The target is a Nudix hydrolase domain-containing protein from the Terrabacteria group.

Target sequence: MDAYIRVGIGVLILQNGRLLLGHRVCNAADTGGIYEPDSWCLPGGKQEYGETILEDAVRETKEETNLDIKDLQVYCAVDDLQPGKHYVTIQVIARACSGTLCVMEPEKQDVWKWFPVDQLPKNIYTPSKKFIDAYLRTQKQDYLQEVRRKETL

Starting minibinder sequence: SSGFSEEFQEKLKESTDALLVFANLLASRPAAQIKKATGKTISELSEFADSLSVARGIAREAKENGEPVPGKDLINEKIRELQARIAQLEAQ

All structures and binding outcomes described here are computed rather than measured.

## Variant 1: R56K

R56K leaves predicted affinity about the same. Arg56, on binder helix 3, rests against the target's Asp118 and forms a salt bridge with it. Lysine keeps the contact without the bridge, which suggests that this ion pair is dispensable in the starting design. That design remains the baseline.

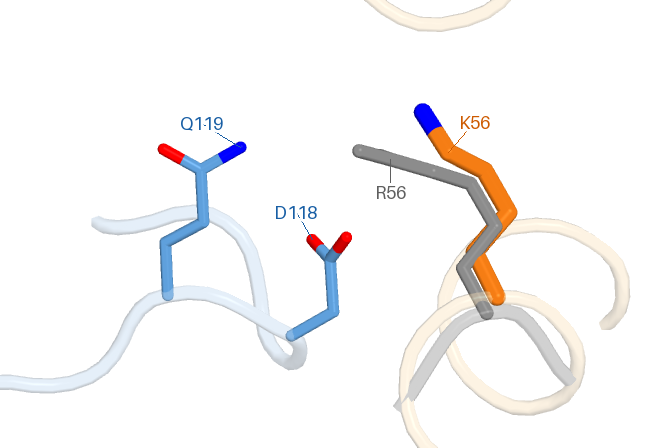
R56K beside target Asp118 and Gln119, with the old side chain in gray, the new one in orange and target residues in blue. In every panel, a dashed line is a polar contact in that particular model; the text follows the consensus of the predictions, so the two can differ.

## Variant 2: A55G

With A55G, predicted affinity falls sharply. Ala55 on binder helix 3 lies against the target's Tyr143, whereas the glycine variant cannot be placed on the target reliably. Glycine removes the methyl group and makes a helix more flexible, and either effect could account for the loss. Ala55 stays.

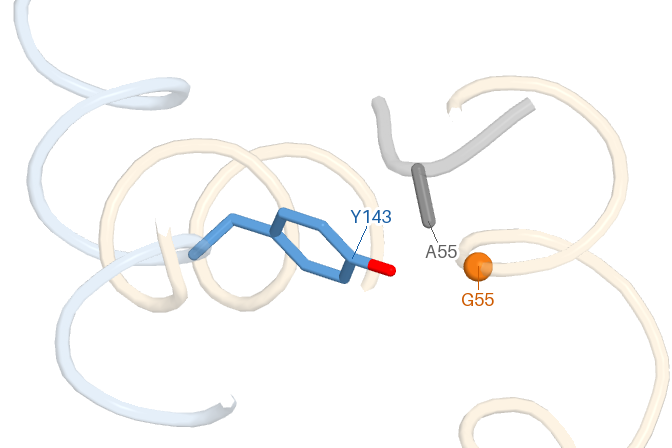
A55G near target Tyr143, with the variant laid onto the baseline's pose.

## Variant 3: E77S

E77S is predicted to be tolerated, with no real gain. Glu77 on binder helix 4 forms a salt bridge with the target's Lys150, while the shorter serine makes no lasting target contact. Surface ion pairs often contribute little because water competes for both charges, which may apply here. The baseline is unchanged.

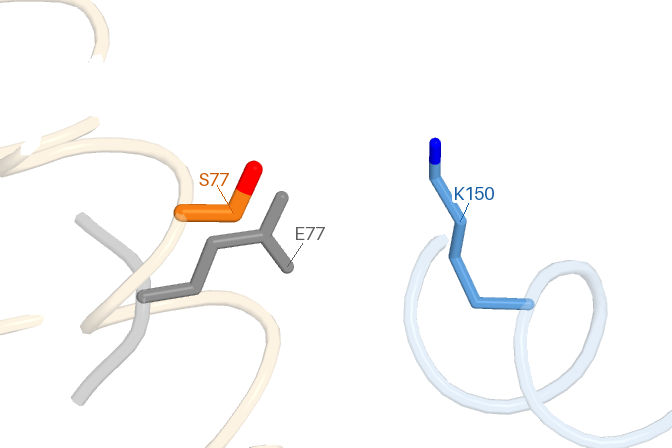
E77S shown with target Lys150.

## Variant 4: L20N/D50N

The L20N/D50N variant is superior by the score. On binder helix 1, Leu20 only grazes the target's Arg18, and Asn20 has no steady partner. On helix 3, Asn50 keeps the hydrogen bond that Asp50 makes to the backbone of target Gly17 and adds contact with target Leu14. Elsewhere, binder Leu26 meets target Asn16 and binder Val54 meets target Lys140, while binder Ile75 loses its packing against target Tyr143.

A neutral amide may be easier to bury than a carboxylate, but neither mutation is tested alone, so neither can take the credit. Both enter the baseline.

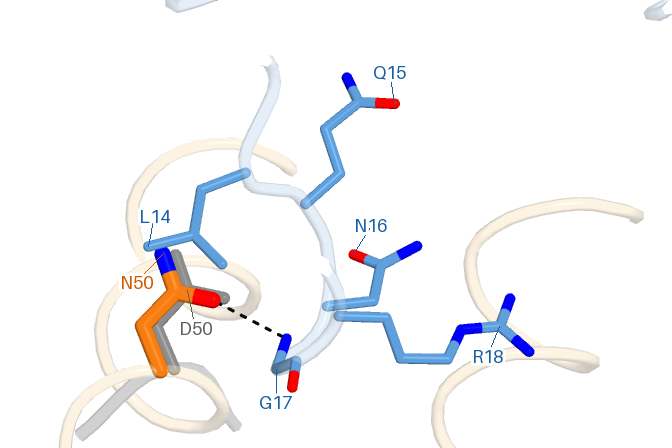
D50N alongside the target stretch from Leu14 to Arg18.

## Variant 5: I58L/L74E

Combining I58L/L74E makes little difference to the modelled interaction. Binder Leu58 touches the same target residues as isoleucine does: Lys140, Tyr143 and Leu144. On binder helix 4, Leu74 lies against target Tyr143, Glu146 and Lys150; glutamate gives up the Glu146 contact and adds a salt bridge to Lys150. Gains and losses may cancel, and the pair is not carried forward.

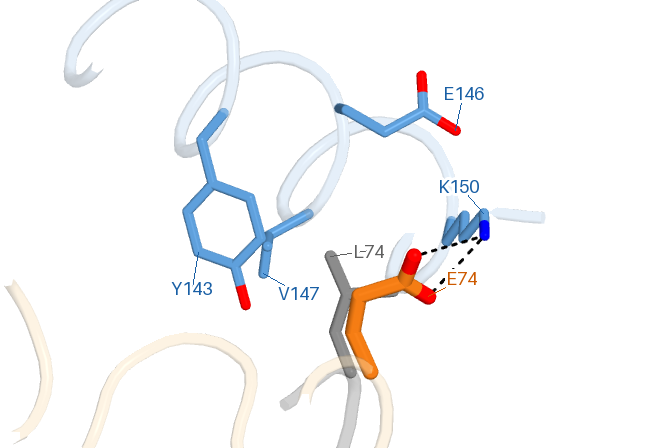
L74E among target Tyr143, Glu146, Val147 and Lys150.

## Variant 6: A23Q/A55M

A23Q/A55M is predicted to be damaging. Binder Ala23 scarcely reaches the target's Asn16 and Arg18, whereas glutamine contacts both and hydrogen-bonds to Arg18. Binder Met55 still touches target Tyr143, but binder Val54 loses contact with target Lys140. Either larger side chain could be disturbing the fit by more than the new hydrogen bond repays. The baseline keeps both alanines.

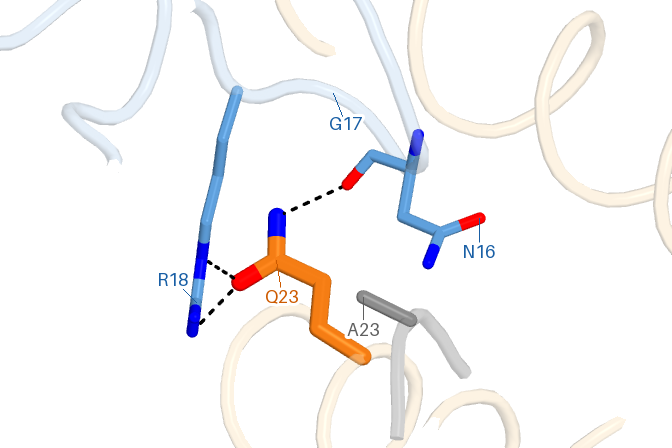
A23Q next to target Asn16, Gly17 and Arg18.

## Variant 7: V54W

The modelled interaction gets weaker with V54W. Val54 on binder helix 3 sits against the target's Gln139 and Lys140. Tryptophan keeps Gln139, leaves Lys140 and reaches target Val117, Tyr135 and Leu136. Meanwhile, binder Leu26 parts from target Asn16, and binder Ser53 loses a hydrogen bond to the backbone of target Gly17. The bulky ring appears to win its contacts at the expense of the fit around that target loop, so Val54 is retained.

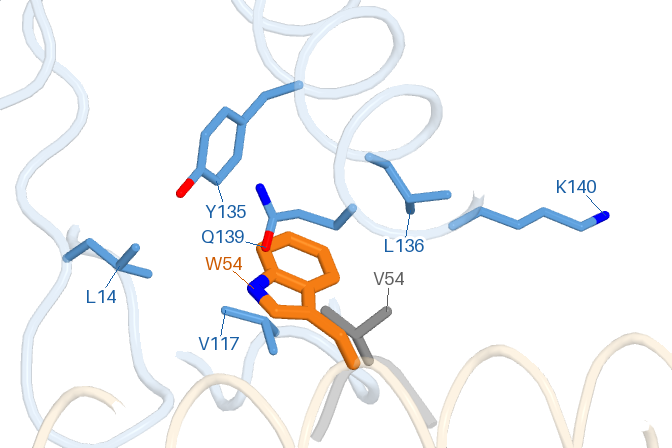
V54W with target Leu14, Val117, Tyr135, Leu136, Gln139 and Lys140.

## Variant 8: E64K

E64K comes out about level with the baseline by the score. Neither glutamate nor lysine at this position on binder helix 3 holds a steady contact with the target, which probably explains why even a charge reversal matters so little. The mutation is not kept.

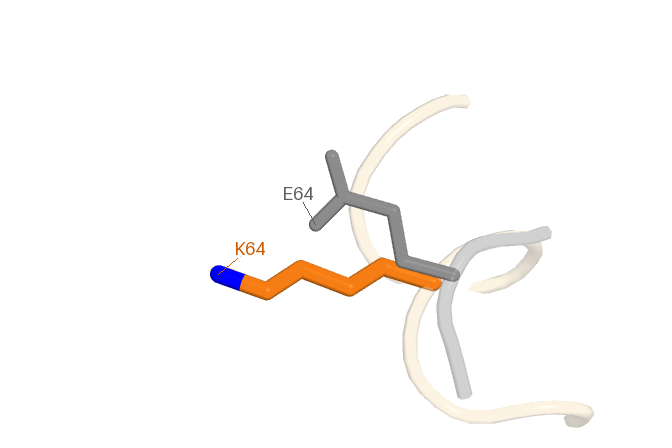
E64K, with no target residue close enough to be drawn.

## Variant 9: S46P/I75K

S46P/I75K is far inferior by the score. In the baseline, Ser46 on binder helix 3 hydrogen-bonds to the backbone of target Asn16, and Ile75 on helix 4 just brushes target Tyr143. The variant has no trustworthy bound arrangement from which to read new contacts. Proline removes the hydroxyl and can distort a helix, making it a plausible cause, although the lysine may also contribute. Both are discarded.

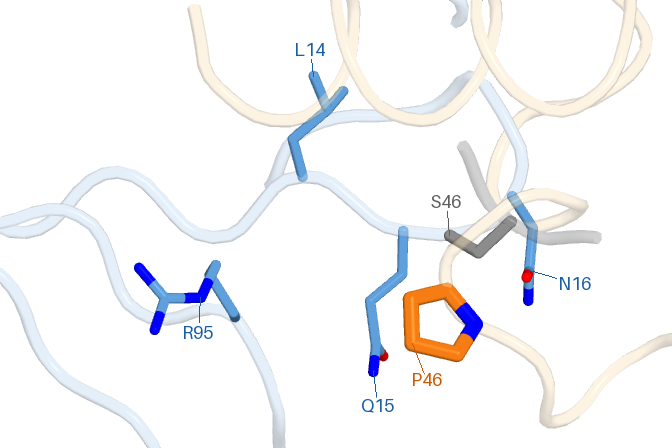
S46P near target Leu14, Gln15, Asn16 and Arg95, with the variant laid onto the baseline's pose.

## Variant 10: I42P

Predicted affinity rises with I42P. Neither residue at binder position 42 makes steady contact with the target, so direct contacts do not explain the gain, though a hydrogen bond appears between binder Asn24 and target Arg18. Position 42 lies earlier in helix 3 than Ser46, and proline is generally better accommodated near a helix's start, where it might steady the backbone. Pro42 joins the baseline.

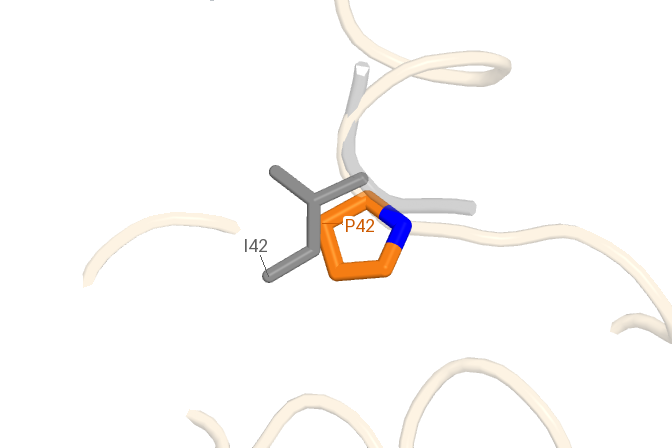
I42P, with no target residue near enough to appear.

## Variant 11: R56K

On a baseline that now carries L20N/I42P/D50N, R56K is predicted to be advantageous. This time binder Lys56 preserves both the packing and the salt bridge that arginine makes with target Asp118. Binder Ser53 and Arg60 gain hydrogen bonds to the target backbone at Val117 and Asp118, respectively, while binder Val54 loses target Lys140 and binder Ile58 loses target Leu144.

The same mutation is neutral in variant 1, so the intervening changes may let lysine settle the helix more snugly against this target loop. Lys56 is carried forward.

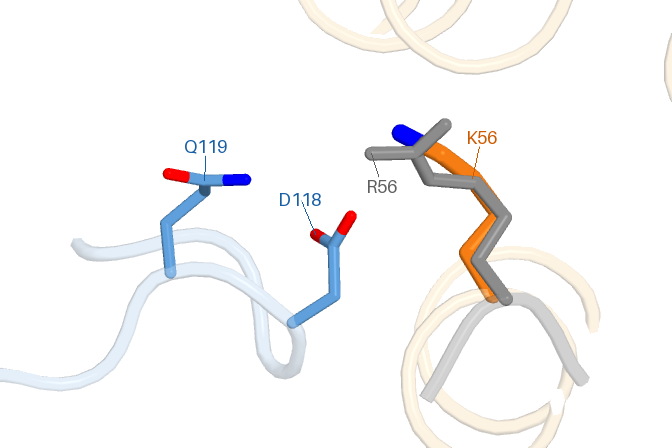
R56K shown with target Asp118 and Gln119.

## Variant 12: I58V

I58V has little effect on predicted affinity. The smaller valine on binder helix 3 still reaches the target's Lys140 and Tyr143. Binder Val54 regains target Lys140, and binder Arg60 trades its hydrogen bond to the backbone of target Asp118 for simple packing. Together with variant 5, this suggests that position 58 accepts several branched hydrophobic residues. The baseline keeps isoleucine.

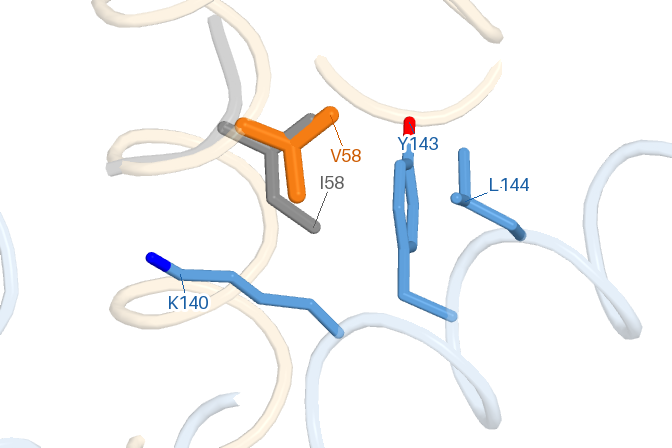
I58V beside target Lys140, Tyr143 and Leu144.

## Variant 13: A49T

With A49T, the modelled interaction gets weaker. Like alanine, threonine on binder helix 3 touches target Asn16, and it adds a hydrogen bond to the backbone of target Gly17. However, Asn16 loses its contact with binder Leu26 and a hydrogen bond from binder Ser46, while binder Ala23 separates from target Arg18. The branched side chain probably crowds a closely fitted loop, and Ala49 stays.

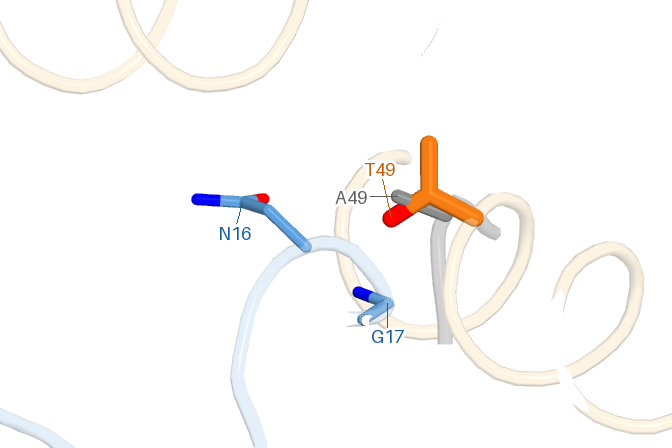
A49T next to target Asn16 and Gly17.

## Variant 14: S53D/E64A

S53D/E64A is predicted to be severely damaging. Binder Ser53 touches target Gly17 and Val117 and hydrogen-bonds to the backbone of each, linking two target loops. Aspartate keeps only the packing against Gly17, and binder Asn50 also loses its hydrogen bond to that residue.

Binder position 64 has no steady target contact before or after, and it tolerates lysine in variant 8. S53D is therefore the likelier cause, though it is not tested alone; a carboxylate cannot donate a hydrogen bond as a hydroxyl does. Neither mutation is adopted.

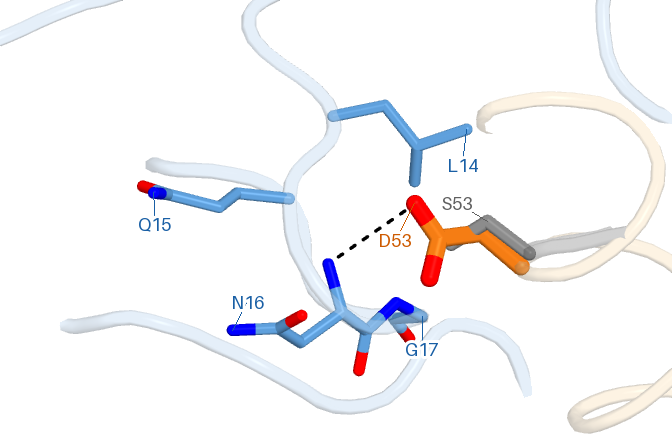
S53D with target Leu14, Gln15, Asn16 and Gly17, with the old binder laid onto the new pose.

## Variant 15: A23Y

Predicted affinity falls with A23Y. Ala23 on binder helix 1 now rests against target Arg18, and tyrosine contacts target Asn16 instead. Asn16 loses its contact with binder Leu26 and a hydrogen bond from binder Ser46, while binder Ser53 no longer bonds to the backbone of target Val117. Extra bulk here seems to unsettle neighboring contacts, a reading that also fits variant 6. Ala23 is retained.

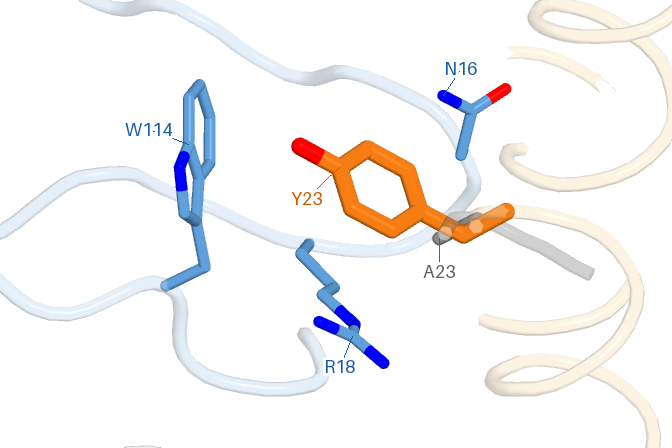
A23Y among target Asn16, Arg18 and Trp114.

## The final design and what the predictions favor

The best design overall is variant 11, which carries L20N/I42P/D50N/R56K. It is far superior to the starting design by the score, and its interface is predicted with confidence.

Final sequence: SSGFSEEFQEKLKESTDALNVFANLLASRPAAQIKKATGKTPSELSEFANSLSVAKGIAREAKENGEPVPGKDLINEKIRELQARIAQLEAQ

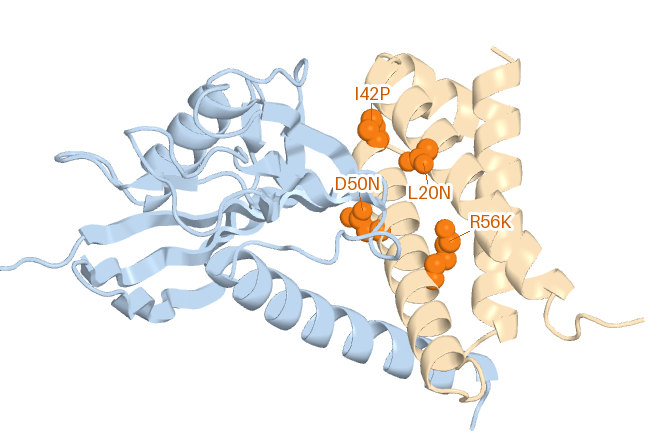
The whole final complex, with the target in pale blue, the binder in pale orange and side chains that differ from the start as orange spheres.

Around the target's Asn16 and Gly17 loop, the predictions favor compact, uncharged binder side chains. Binder Ser46, Asn50 and Ser53 supply hydrogen bonds to the target backbone, while Ala23 and Ala49 appear to leave room for a close fit. In the final model, binder Asn20 also hydrogen-bonds to target Arg18. Opposite target Asp118, lysine is preferred over arginine at binder position 56 once the other retained mutations are present, and Pro42 seems to help indirectly.

Along the target helix bearing Tyr143, the predictions favor modest hydrophobic residues on the binder: valine at 54, alanine at 55 and a branched side chain at 58. The binder backbone at Pro70 and Gly71 hydrogen-bonds to that tyrosine, and binder Leu74 lies against it. Binder Glu61, Glu77 and Lys78 pair with target Lys140, Lys150 and Glu146, respectively, although the Glu77 bridge appears dispensable and the others are untested.

The predictions disfavor added bulk at binder positions 23, 49 and 54, and glycine at 55. Proline at 46 and aspartate at 53 are also suspect, on the evidence of paired mutations. Against this target, preserving the hydrogen bonds around Asn16 and Gly17 is expected to matter more than reaching new contacts with a larger side chain.